The target is a DNA-binding MarR family transcriptional regulator from Pseudorhizobium flavum.

Target sequence: MPDDVRISGPVMLVLSALGATRNGICGNEILLTTGLDSGSLDPVLTQLERDGWVESDWEDIDPSELERPKRRLYALSDLGRSKTEQLLANLFQFAG

Starting minibinder: ERRFSAELAELERENAELFRQLQRALPRVKRRYEKAKDDPEKREYLRRLIEIHRKLIRAFAQQ

Every structure here is a computer model, and every effect on binding is calculated rather than measured.

What happens when the binder takes Arg28Met, Arg32Gln and Ile52Lys together? Both arginines, on helix 1, lie against target Leu32 and Thr33, and Arg32 forms a salt bridge with target Glu29. Ile52, on helix 2, touches target Ala20 and Leu88. Predicted binding is reduced, and no reliable pose emerges. Losing the bridge or putting a charge on a nonpolar patch could each be responsible.

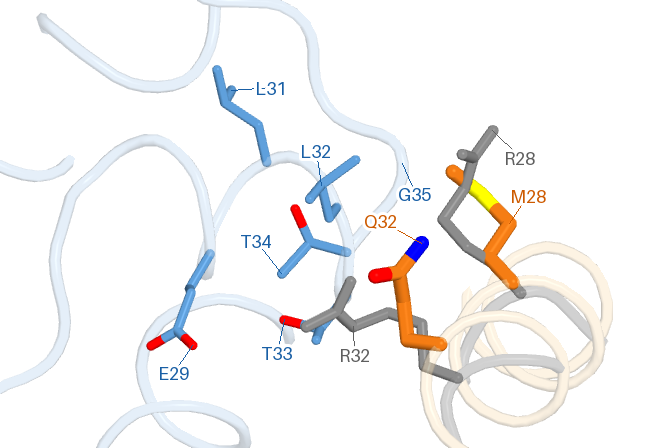
Arg28Met and Arg32Gln near target Glu29, Leu32 and Thr33, with old side chains gray, new ones orange and target residues blue. Only one of the repeated predictions is pictured each time, with dashes for its possible hydrogen bonds; the text goes by what most predictions agree on, which may be fewer bonds.

How do Arg32Met, Ile52Leu and Leu56Val fare? Besides revisiting two positions, this variant changes Leu56, which nestles among target Met12, Leu88, Leu91 and Phe92. Computed binding goes down. Met32 keeps the packing but loses the salt bridge, Leu52 shifts to target Ser16, and Val56 reaches only Phe92. Any of these might matter.

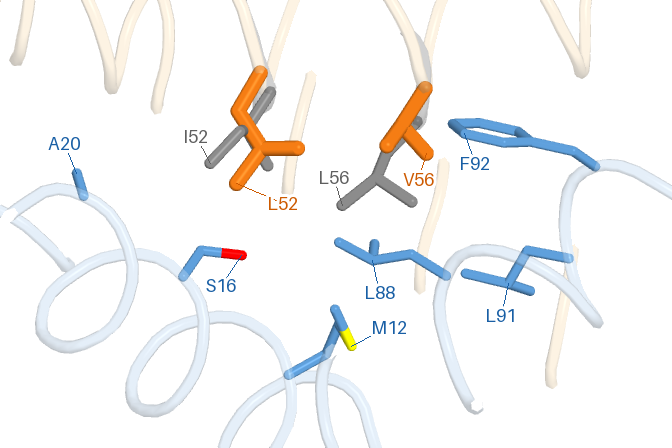
Leu56Val and Ile52Leu with target Met12, Ser16, Leu88 and Phe92.

What does Tyr45Asp do? This helix 2 tyrosine hydrogen-bonds to the backbone of target Ala17 and rests on Ala20 and Thr21. Predicted binding is essentially unchanged, so the starting design remains the incumbent, the best so far. Asp45 keeps the packing and hydrogen-bonds to Thr21 instead, apparently an even trade.

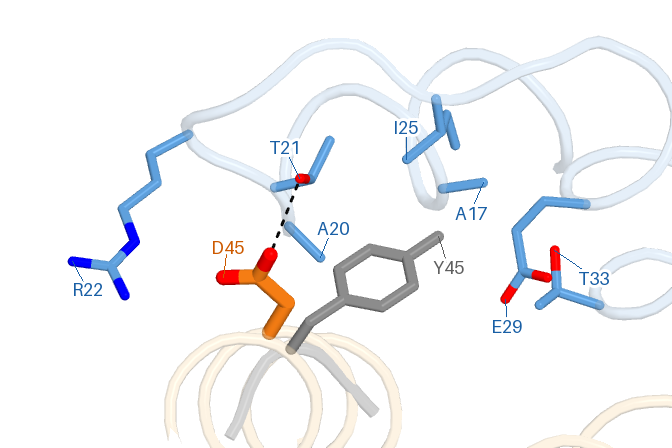
Tyr45Asp beside target Ala17, Ala20 and Thr21.

What about Arg32Ser with Ala59Asn? Arg32 pairs with target Glu29, while Ala59, late in helix 2, touches target Ala95. The variant is predicted to bind far more weakly and cannot be placed with confidence. Serine cannot replace the salt bridge, and asparagine may suit its nonpolar surroundings poorly.

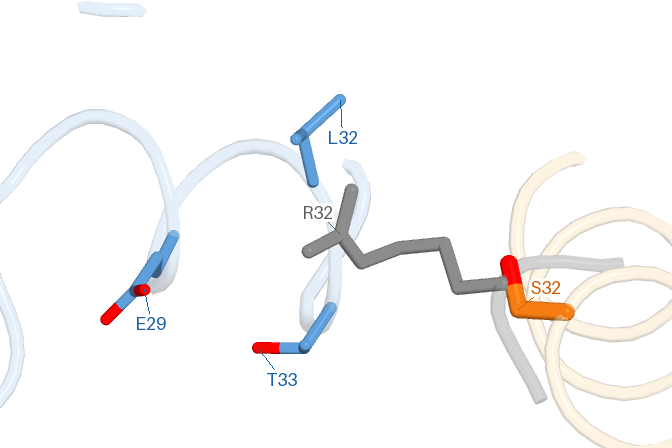
Arg32Ser near target Glu29, Leu32 and Thr33.

Does Phe60His make a difference? The phenylalanine, near the binder's C-terminus, leans on target Leu91. Computed binding drops sharply. There is no dependable pose to inspect, but a smaller, more polar ring is probably a poor partner for leucine.

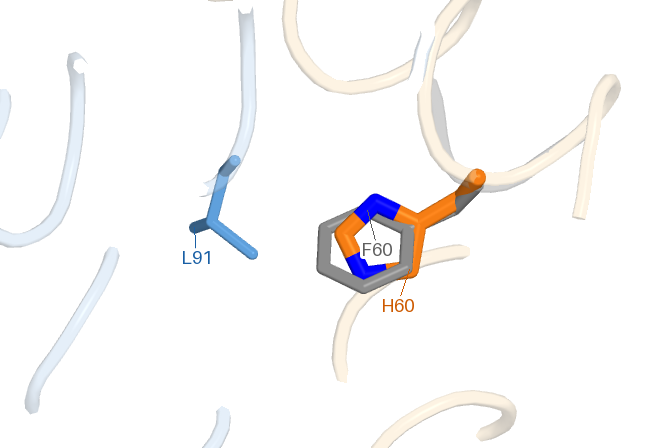
Phe60His, laid onto the earlier design's pose, beside target Leu91.

What comes of Glu10Val, at a helix 1 position with no consistent target contact? Predicted binding stays about level, and the swap is not kept. Val10 grazes target Ile7, which binder Leu11 now also meets, while binder Gln21 leaves target Gly9. These small shifts may cancel.

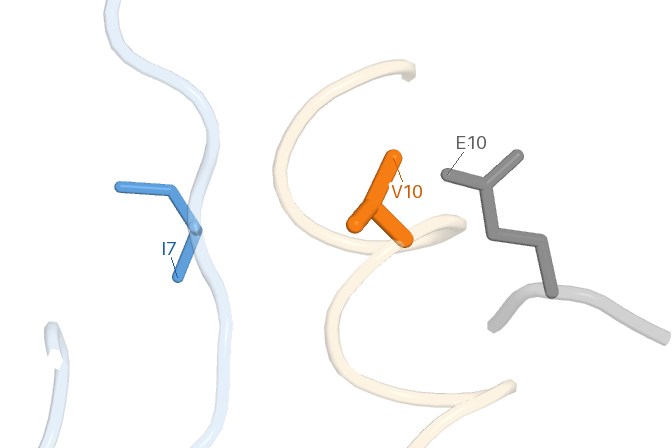
Glu10Val near target Ile7, with the old binder laid onto the new pose.

What if Tyr45Asp returns alongside Arg28Leu? Arg28 lies against target Leu32, Thr33 and Gly35, and Tyr45 against target Ala20 and Thr21. Predicted binding is improved, and both swaps enter the incumbent. Asp45 again hydrogen-bonds to Thr21, Leu28 only brushes the target, and binder Ala25 gains contact with target Thr34. Since Tyr45Asp alone is neutral, Arg28Leu seems to make the difference in this pairing, perhaps because a shorter side chain lets helix 1 settle closer.

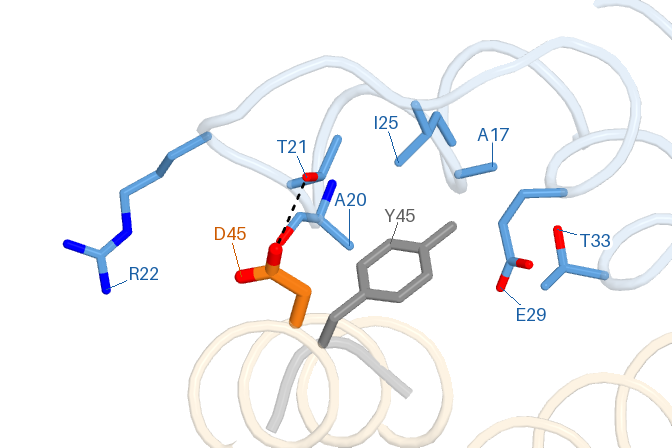
Tyr45Asp with target Ala17, Ala20, Thr21 and Arg22.

How does Gln21Leu play out? This helix 1 glutamine touches only target Gly9. Computed binding goes up, and the swap is carried forward. Leu21 covers target Gly9, Pro10 and Leu13, a nonpolar patch that likely prefers leucine to an amide. Binder Leu22 also reaches Leu13, and binder Glu10 gains a salt bridge with target Arg6.

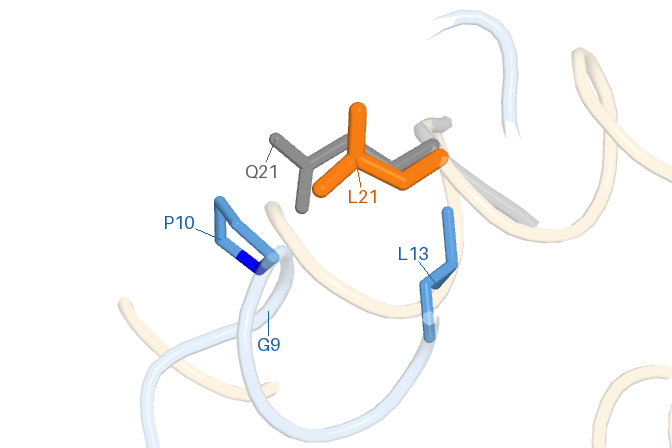
Gln21Leu with target Gly9, Pro10 and Leu13.

What is the effect of Phe60Trp? In the incumbent, Phe60 just skims target Leu91. The swap is predicted to impair binding. Tryptophan finds no lasting contact, suggesting that the larger ring does not sit usefully here.

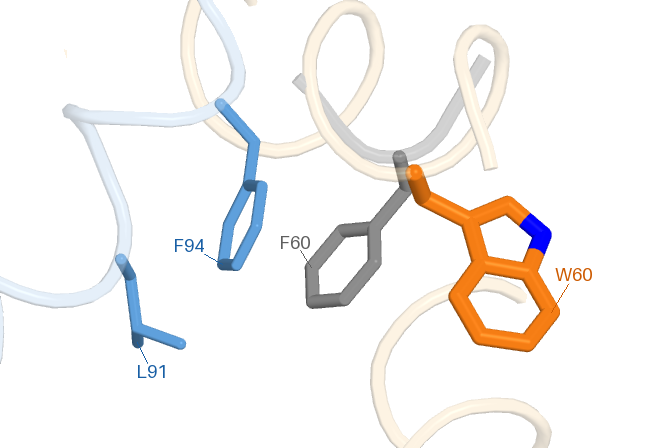
Phe60Trp near target Leu91 and Phe94.

And Leu49Ala? Leu49 sits midway along helix 2, against target Ser16, Ala17 and Ala20. Predicted binding is greatly reduced, leaving no trustworthy pose. Those target side chains are small, so the binder probably has to supply the bulk that fills the space between the helices.

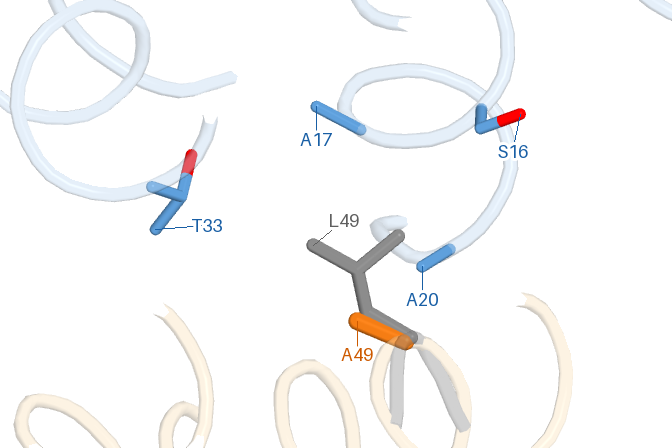
Leu49Ala, laid onto the earlier design's pose, with target Ser16, Ala17 and Ala20.

What do Leu21Glu, Leu22Ala and Arg32Val do together? Both leucines touch target Leu13, and Arg32 supplies its bridge to target Glu29. Computed binding falls steeply, and the model cannot settle on a pose. A charge on the nonpolar patch, thinner packing and a missing salt bridge are all plausible causes that this variant cannot separate.

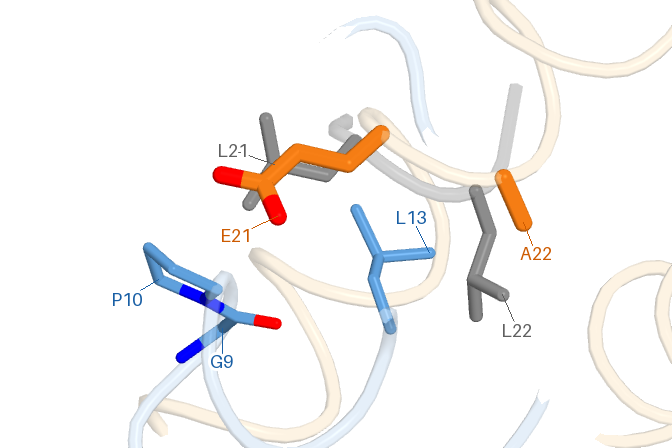
Leu21Glu and Leu22Ala near target Gly9, Pro10 and Leu13.

How does the binder respond to Val29His? This helix 1 valine rests on target Thr33. The swap is predicted to diminish binding severely. The resulting pose is uncertain, but histidine may be too bulky for the space.

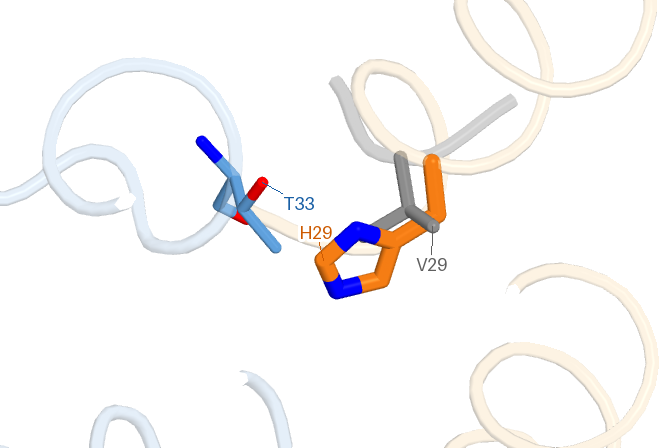
Val29His beside target Thr33.

Where do Leu18Asn, Val29Thr and Ala59Val lead? Leu18 touches target Gly9 and Met12, Val29 target Thr33, and Ala59 only target Ala95. This variant is predicted to bind more tightly and becomes the incumbent. Asn18 retains Met12, Thr29 hydrogen-bonds to the Thr33 backbone, and Val59 spreads across target Leu91, Phe92, Phe94 and Ala95. Binder Glu10 loses its salt bridge and Asp45 its hydrogen bond. Threonine's hydroxyl and valine's extra nonpolar surface could both help, though no single swap can be credited.

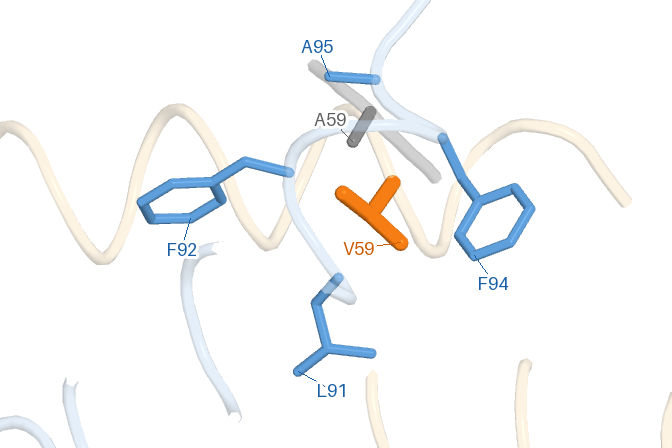
Ala59Val with target Leu91, Phe92, Phe94 and Ala95.

What does Leu56Val do on its own? The incumbent's Leu56 contacts target Met12, Leu88, Leu91 and Phe92. Predicted binding is strongly reduced. Valine only grazes those residues, and binder positions 18, 21 and 22 lose some packing too. New hydrogen bonds elsewhere apparently cannot make up for leucine's reach into this hydrophobic cluster.

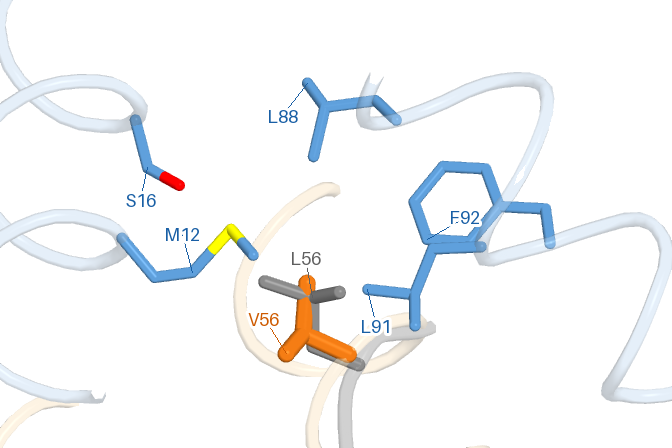
Leu56Val among target Met12, Leu88, Leu91 and Phe92.

How about pairing Leu11Tyr with Phe60Trp? Leu11 has no regular partner on the target, and Phe60 now rests on target Met12. Computed binding goes down. Tyr11 stays unengaged, Trp60 moves to target Leu91, and binder Asn18 and Leu22 lose Met12. The earlier Phe60Trp result makes tryptophan the likelier cause.

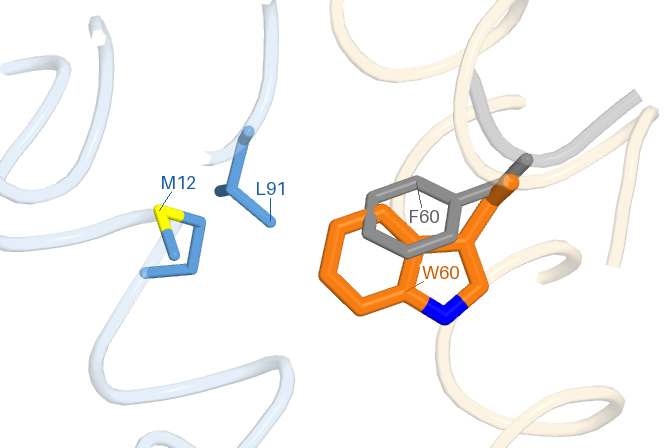
Phe60Trp with target Met12 and Leu91.

Does Asn15Met change anything? This helix 1 asparagine makes no sustained target contact. Predicted binding is about the same, and the incumbent stays. Methionine does not engage the target either, which probably explains the result.

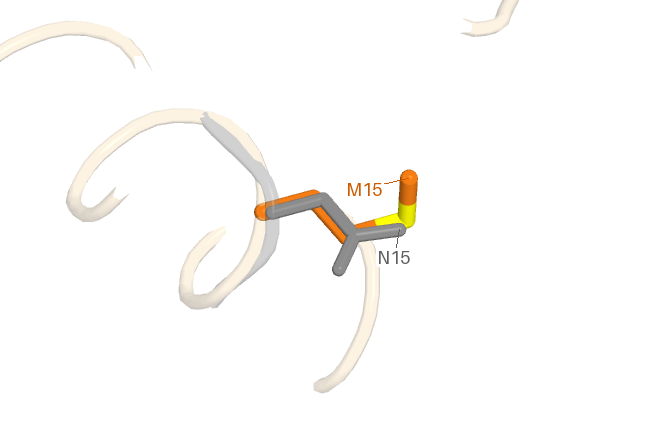
Asn15Met, with no target residue close enough to be drawn.

The best design overall carries Leu18Asn, Gln21Leu, Arg28Leu, Val29Thr, Tyr45Asp and Ala59Val. It is predicted to bind far more tightly than the start, with a confidently modelled interface.

Final sequence: ERRFSAELAELERENAENFRLLQRALPLTKRRYEKAKDDPEKREDLRRLIEIHRKLIRVFAQQ

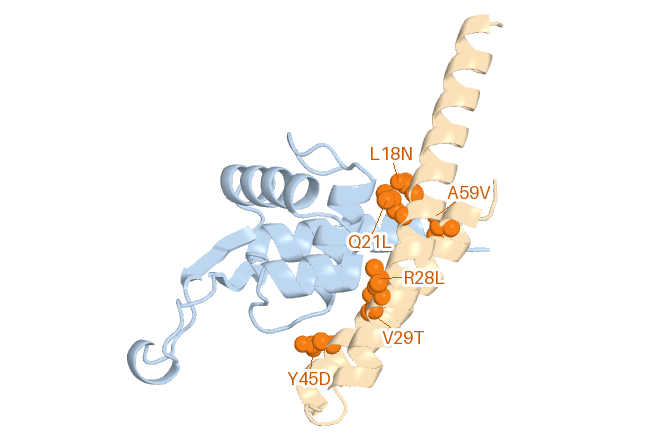
The final complex, with the target pale blue, the binder pale orange and side chains that differ from the start as orange spheres.

Against this target, the predictions favor well-fitted nonpolar side chains on both binder helices. On helix 2, that means leucine at 49 over target Ser16, Ala17 and Ala20, and leucine at 56 reaching target Met12, Leu88, Leu91 and Phe92. Position 60 does better with phenylalanine than with histidine or tryptophan. On helix 1, leucine at 21 covers target Gly9, Pro10 and Leu13.

Other preferences rest on combined swaps and are less certain: leucine at 28, a compact threonine at 29 bonding to the target backbone, valine at 59, and arginine at 32, which joins binder Lys42 in pairing with target Glu29. Binder positions 10, 15 and 45 tolerate the swaps tried. The predictions argue against shortening Leu49 or Leu56, putting a bulky ring at 29 and, more tentatively, removing Arg32 or placing charges at 21 or 52.